Biochemist: The target is the epsilon chain of cyanelle ATP synthase from Glaucocystophyceae: MSLDVRVIAPNKVIWAKNAEEVILPSQSGMLGILTSHAPLYTALNTGVMKIRNETGWTSIVVMGGFVEVEKNEVLVLVNAGEYVDEIDLSAAKKDVEKALETFNSAEAPKEKEEAAEFLKYAQARLKAVVDK

The starting binder is this nanobody: QVQLVESGGGLVQAGGSLRLSCAASGSISNIDHRGWYRQAPGKQRELVAAIGRRGHIYYADSVKGRFTLSRDNAKNTVYLQMNSLKPEDTAVYYCNVIKREHYWGQGTQVTVSS

This is the structural model for those sequences.
């Protein structure tokens, strides 16, 4: 028995395959989902999620969103996401620099909050590529 | 496949309210998720509010307490009640439905003047 997992961003379906386990960056910590998990709905932090299937673990960096789990179906909706294996290290470093500049120069509270979220995402992307 | 029709956008003064509607038609069985996204000029499209199969509702932090998502299953329609609107809420608002993939409406402009 397996999980029916979908990870969906506004511009693409990132993952739509069966899996044995999903690990998610929930607001209360890393959350593990196996088959027969109780129904669950919770918000996700920006960070790295992991999916295990028969070929091993796949890491996806995600920016904000939520997960809904029911009857072995896992729906993850995020504002952005990418496979860690597809992230270029040099680009990830530049993206952190740009995000930091934007954050430091933002003055309006709303712009600062948005810049902070993008900075967090850029930092998670870089960390994921370095740590792989 | 799935057709989505948004309505209710427009121009409103800061502090005002608007109610967006999104009616779904076509192959609407087995919809997993319905919601609203928005996109301001030069920015990425972001999730605003969403309702799942069990009726759980997610709100982006920037709209919590001000926006309310609801649905009318008999009409296959979701509503976004937007109160206490701010100029930074100015964007095109897109209705979204997810079956195996996402389906988008054409978008409705919301403009909040200061």
């Amino acid at each position: 028995m397996s999980l029916d997992v979908r990870v969906i961003a506004p511009n693409k379906v990132i993952w739509a395959k069966n899996a044995e386990e999903v690990i998610l960056p929930s607001q209360s910590g890393m959350l593990g989902i196996l088959t027969s998990h109780a129904p669950l709905y919770t918000a996700l932090n920006t960070g790295v999620m992991k999916i295990r299937n028969e070929t091993g673990w796949t890491s996806i960096v995600v920016m904000g969103g939520f997960v809904e789990v029911e009857k072995n179906e896992v729906l993850v909706l995020v504002n952005a996401g990418e496979y860690v294996d597809e992230i270029d290290l040099s680009a990830a470093k530049k993206d952190v620099e740009k995000a930091l500049e934007t954050f430091n120069s933002a003055e309006a509270p709303k712009e600062k909050e948005e810049a902070a979220e993008f900075l967090k995402y850029a930092q998670a992307r870089l960390k994921a590529v370095v740590d792989k | 496949q799935v057709q989505l029709v948004e309505s209710g956008g427009g121009l409103v003064q800061a502090g005002g309210s608007l109610r967006l509607s999104c009616a779904a038609s076509g192959s609407i069985s087995n919809i997993d998720h319905r919601g609203w996204y928005r996109q301001a000029p030069g920015k990425q499209r972001e999730l605003v509010a969403a309702i799942g199969r069990r009726g759980h509702i997610y709100y982006a932090d920037s709209v919590k307490g001000r926006f309310t998502l609801s649905r009318d299953n008999a009409k296959n329609t979701v509503y976004l009640q937007m109160n206490s609107l701010k100029p930074e809420d100015t964007a095109v608002y897109y209705c979204n439905v997810i079956k195996r993939e996402h389906y988008w409406g054409q978008g409705t402009q919301v403009t909040v003047s200061s």

How does it sit?

Structural biologist: Every structure and outcome here is predicted, with no input from binding measurements. Numbering runs sequentially along each chain, not by an antibody scheme. The nanobody lies across the target's strands, with CDR1 near Arg6, Leu75 and Leu77, CDR2 against Tyr41, Phe66 and Glu70, and CDR3 along Ile8 and Pro10. Its framework also covers Pro10 and Phe66 and reaches the helical Lys110 and Glu114.

Biochemist: What happens with Arg100 to Gly and His102 to Phe in CDR3?

Structural biologist: This candidate scores below the parent, the design being mutated, and cannot be placed reliably. Arg100 had a salt bridge to target Asp4, while His102 lay against target Ile8 and Pro10 and hydrogen-bonded to the Ala9 backbone. Neither replacement can make those polar bonds, which may explain the loss.

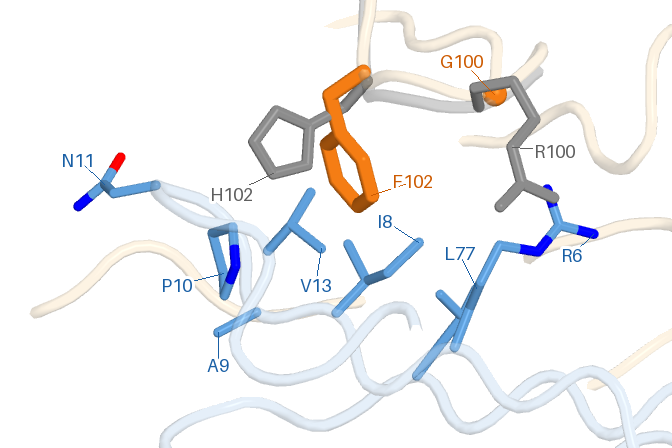
His102 to Phe and Arg100 to Gly near target Arg6, Ile8 and Pro10, with old side chains gray, new ones orange and target residues blue. In every panel, a dashed line is a polar contact in that particular model; a bond that most other predictions lack is treated as absent in the text.

Biochemist: And Gly52 to Ser, Ile57 to Gln and Tyr58 to Phe in CDR2?

Structural biologist: The prediction is essentially unchanged, so the parent stays. Ser52 adds a hydrogen bond to target Glu68, while Phe58 keeps target Phe66 but loses Tyr41. Position 57 remains peripheral. The gain and loss may cancel.

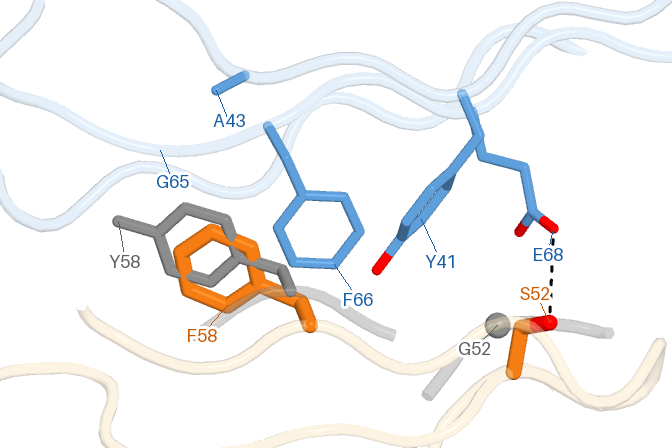
Tyr58 to Phe and Gly52 to Ser beside target Tyr41, Phe66 and Glu68.

Biochemist: What about Gly52 to Tyr with His102 to Trp?

Structural biologist: The modelled interface deteriorates sharply, leaving no trustworthy placement. Both mutations add bulk, one near target Glu68 and one where histidine met Ile8, Ala9 and Pro10. Crowding at either site is plausible.

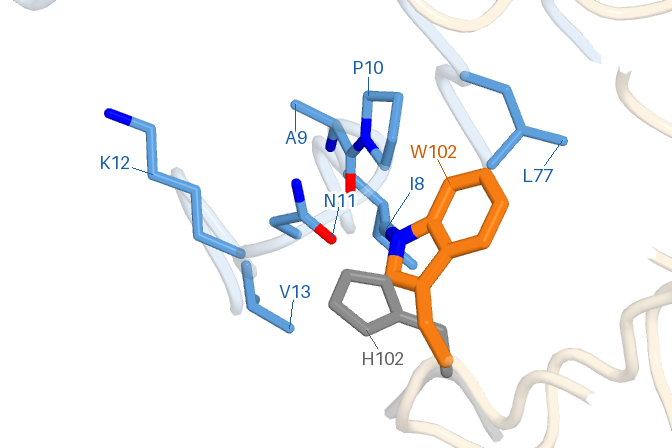
His102 to Trp by target Ile8, Ala9 and Pro10.

Biochemist: Suppose we take Gly52 to Leu and Tyr58 to Gly?

Structural biologist: That comes out ahead in the prediction and becomes the parent. Where glycine only grazed target Glu68, Leu52 nestles among Tyr41, Glu68 and Leu75. Gly58 gives up the ring's contacts with target Tyr41 and Phe66 but keeps the backbone hydrogen bond to Tyr41. Binder Asp32 also settles against target Arg6, Ile8 and Leu75. Moving bulk from 58 to 52 may seat the loop more snugly, though neither mutation is isolated.

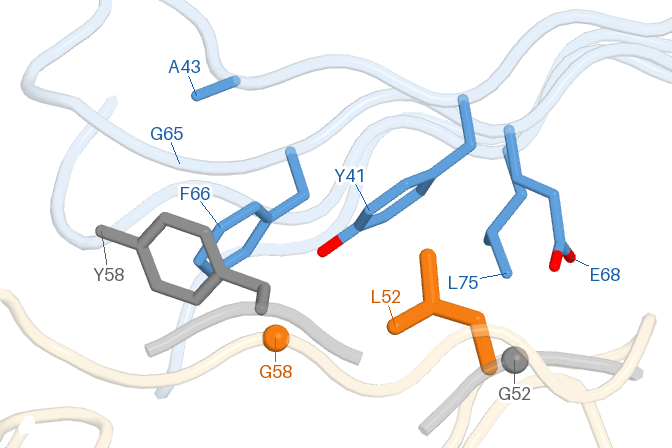
Tyr58 to Gly and Gly52 to Leu around target Tyr41, Phe66, Glu68 and Leu75.

Biochemist: How do Leu52 to Arg and Tyr59 to Trp fare?

Structural biologist: They score far below the parent, with the binder's position uncertain. Arginine brings charge to leucine's largely nonpolar niche by target Tyr41 and Leu75, a likely mismatch. Tyr59, also in CDR2, only skimmed target Phe66, but its replacement could matter too.

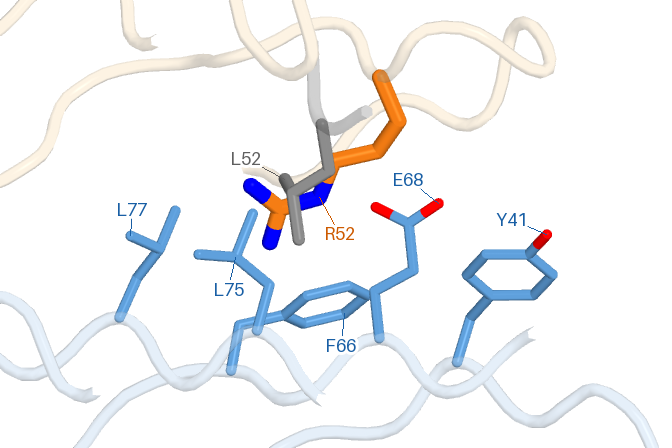
Leu52 to Arg among target Tyr41, Glu68 and Leu75.

Biochemist: What does Asp32 to Leu do in CDR1?

Structural biologist: The modelled interface deteriorates badly. Aspartate formed a salt bridge with target Arg6 and touched Ile8 and Leu75. Leucine retains only contact with Arg6, so it seems to surrender the charge pair without any compensating fit.

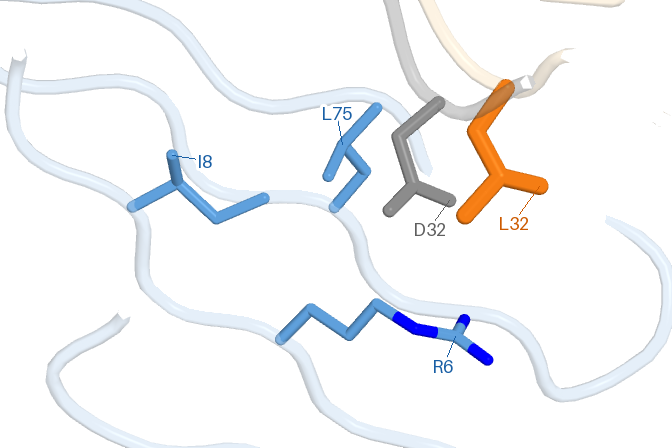
Asp32 to Leu near target Arg6, Ile8 and Leu75.

Biochemist: And Asp32 to Asn with Ile57 to Thr?

Structural biologist: This candidate falls behind in the prediction. Asparagine has aspartate's shape without its charge, and makes no lasting contact with the target. Thr57 loses the backbone hydrogen bond Ile57 made to target Tyr41. Either loss could be responsible.

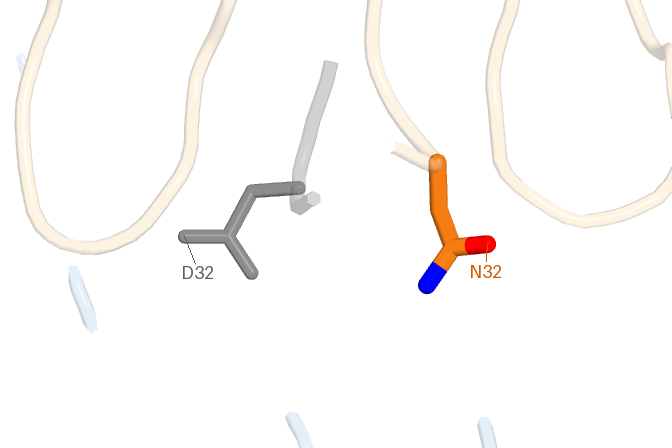
Asp32 to Asn, with the old binder laid onto the new pose and no target residue close enough to draw.

Biochemist: What comes of Gly58 to Leu?

Structural biologist: It scores far below the parent. Leucine touches target Tyr41 and Phe66, but glycine's backbone hydrogen bond to Tyr41 goes, as do those from binder Arg53 and Arg54 to target Glu68. With Leu52 present, a side chain here may displace CDR2.

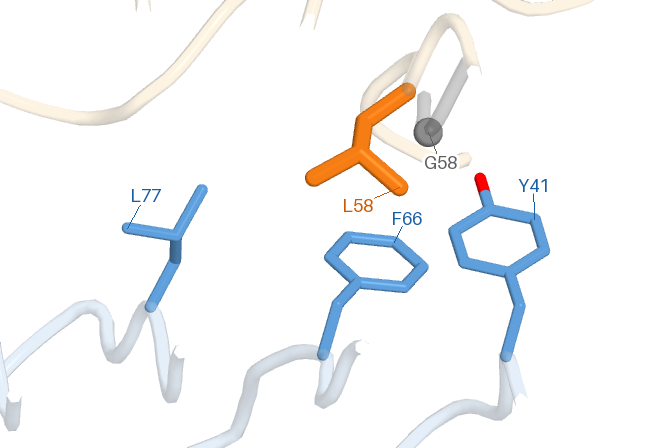
Gly58 to Leu beside target Tyr41, Phe66 and Leu77.

Biochemist: Take Leu52 to Phe, Arg54 to Ile and Glu101 to Tyr.

Structural biologist: The prediction stays level, and the parent is kept. Phe52 reaches target Phe66 and Leu77 but leaves Leu75. Ile54 still holds target Glu68 and Glu70, shedding both a salt bridge to Glu73 and an unfavorable approach to Lys71. In CDR3, Tyr101 rests on target Val13, which glutamate hardly reached. Looser contact at binder Asp32 may offset the gains.

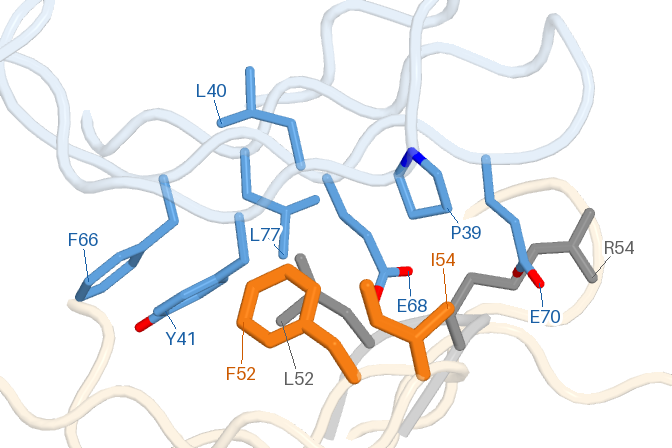
Leu52 to Phe and Arg54 to Ile near target Tyr41, Phe66, Glu68 and Glu70.

Biochemist: What about His33 to Phe alone, in CDR1?

Structural biologist: It scores about the same and is not kept. Either ring leans on target Leu77, suggesting that histidine's polarity is dispensable here.

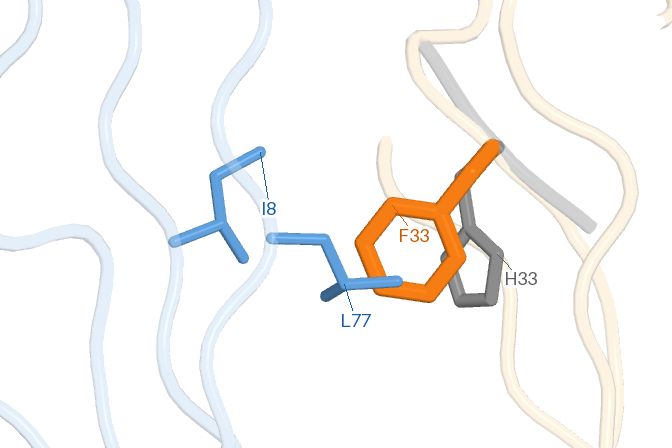
His33 to Phe by target Ile8 and Leu77.

Biochemist: And Tyr59 to Pro with Arg100 to Lys?

Structural biologist: The pair comes out far behind in the prediction. Old and new residues alike only brush the target, 59 at Phe66 and 100 at Arg6 and Val13, though binder Asp32 loses target Leu75. The contacts explain little; proline might distort the backbone at the end of CDR2.

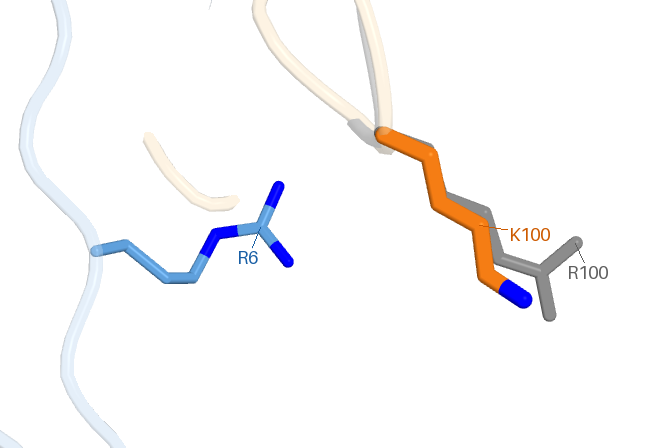
Arg100 to Lys near target Arg6.

Biochemist: How about Leu52 to Phe, Ile57 to Thr and Lys99 to Asn?

Structural biologist: The modelled interface deteriorates. Phe52 adds target Phe66 and Leu77 to leucine's contacts, Thr57 keeps the backbone bond to Tyr41, and Asn99 in CDR3 gains one to Arg6. However, binder Asp32 slips off target Ile8 and Leu75 and nears the like-charged Glu73. That may outweigh the additions.

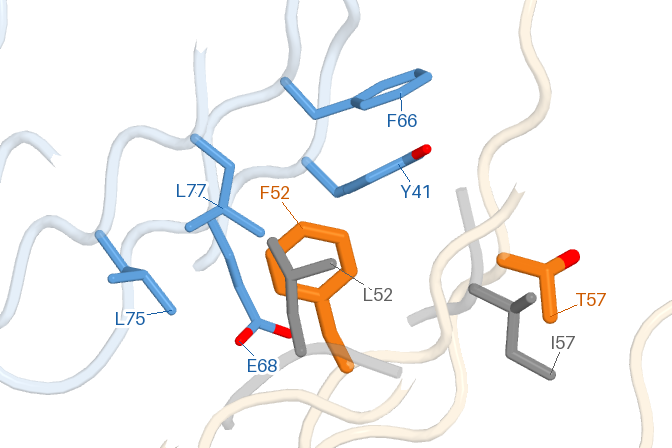
Leu52 to Phe and Ile57 to Thr around target Tyr41, Phe66 and Leu77.

Biochemist: What does Ile98 to Phe do in CDR3?

Structural biologist: It scores above the parent and is carried forward. Isoleucine touched target Ile8, whereas the longer ring spans Ile8 and Val13. Binder His33 also gains target Ile8, and framework Trp104 meets Pro10. Fuller cover of this nonpolar patch apparently outweighs reduced contact at binder Asp32 and Gly58.

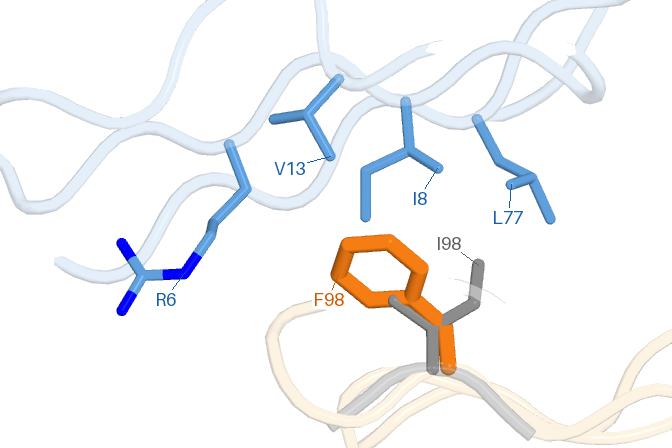
Ile98 to Phe beside target Ile8 and Val13.

Biochemist: And Leu52 to Arg, Gly58 to Asn and Tyr59 to Leu together?

Structural biologist: They fall far behind in the prediction. Arg52 forms salt bridges with target Glu68 and Glu73 but abandons Tyr41. Asn58 presses on target Phe66, which glycine only skirted, and position 59 stays marginal. The backbone bonds from binder Arg53 and Arg54 to target Glu68 vanish, so the new charge pairs seemingly cannot rescue a shifted loop.

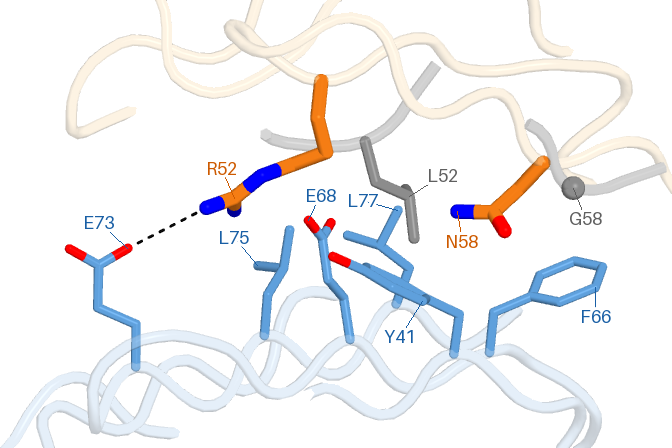
Leu52 to Arg and Gly58 to Asn near target Tyr41, Phe66, Glu68 and Glu73.

Biochemist: What follows from Arg54 to Ala and Arg100 to Leu?

Structural biologist: The modelled interface holds steady, so the parent remains. Ala54 preserves the backbone bond to target Glu68 and contact with Glu70. Losing attraction to target Glu73 may be balanced by losing repulsion from Lys71. Position 100 hardly reaches target Val13 either way.

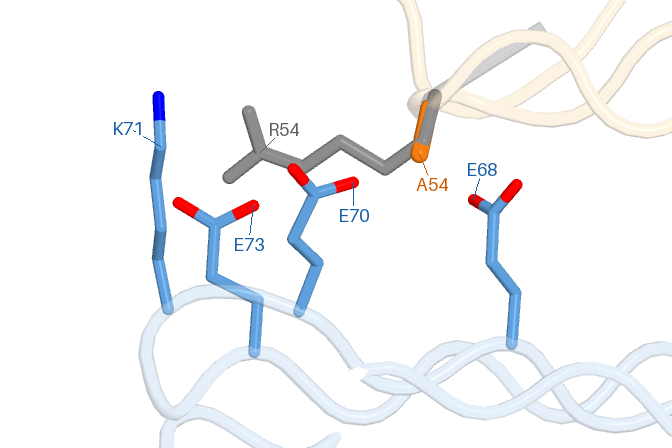
Arg54 to Ala by target Glu68, Glu70, Lys71 and Glu73.

Biochemist: What about Asp32 to Lys?

Structural biologist: This candidate scores below the parent. The salt bridge to target Arg6 gives way to neighboring positive charges, and contact with Leu75 is lost. Repulsion probably contributes.

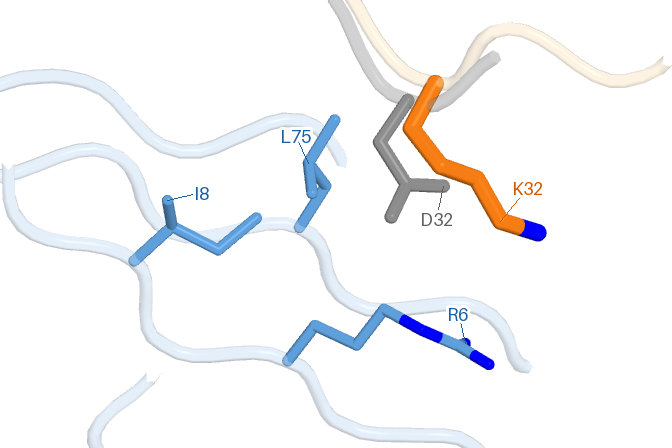
Asp32 to Lys near target Arg6, Ile8 and Leu75.

Biochemist: And Asp32 to Phe, His33 to Phe and Arg100 to Asn?

Structural biologist: The modelled interface improves, and all three are kept. Phe32 loses the salt bridge but lies against both target Arg6 and Leu75; a flat ring can stack with arginine, which may be what leucine lacked. Phe33 adds target Leu75 to histidine's Ile8 and Leu77, while position 100 remains at the fringe of Val13. His33 to Phe was neutral in an earlier parent, so the rings may cooperate, but no single mutation can take the credit.

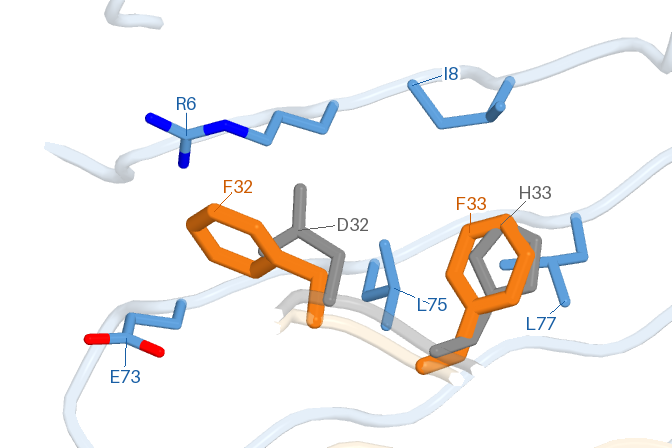
His33 to Phe and Asp32 to Phe against target Arg6, Ile8, Leu75 and Leu77.

Biochemist: Which design is best overall?

Structural biologist: That last candidate, which scores far above the start and has a confidently predicted interface. It carries Phe32, Phe33, Leu52, Gly58, Phe98 and Asn100: QVQLVESGGGLVQAGGSLRLSCAASGSISNIFFRGWYRQAPGKQRELVAAILRRGHIGYADSVKGRFTLSRDNAKNTVYLQMNSLKPEDTAVYYCNVFKNEHYWGQGTQVTVSS

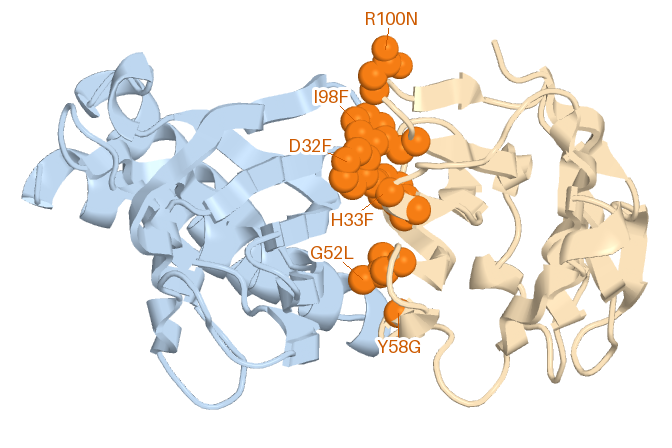
The final complex, with the target pale blue, the binder pale orange and side chains that differ from the start as orange spheres.

Biochemist: So what does this target want from a binder?

Structural biologist: The predictions favor nonpolar cover of its strands: Phe98 over target Ile8 and Val13, Phe32 and Phe33 together over Arg6, Leu75 and Leu77, and Leu52 by Tyr41, paired with Gly58. Binder Arg53 and Arg54 hold target Glu68 through backbone bonds, and the side chain at 54 appears flexible in choice. His102 is worth keeping at target Ala9 and Pro10, as are the framework contacts with Pro10, Phe66 and the helical charges.

They disfavor leucine or lysine at binder position 32, and leucine at 58 alongside Leu52. Asn32, Arg52, Thr57, Asn58 and replacements of Tyr59 or His102 also look risky, though each appears only with other mutations. Extra contacts seem to help little when they unseat those around them.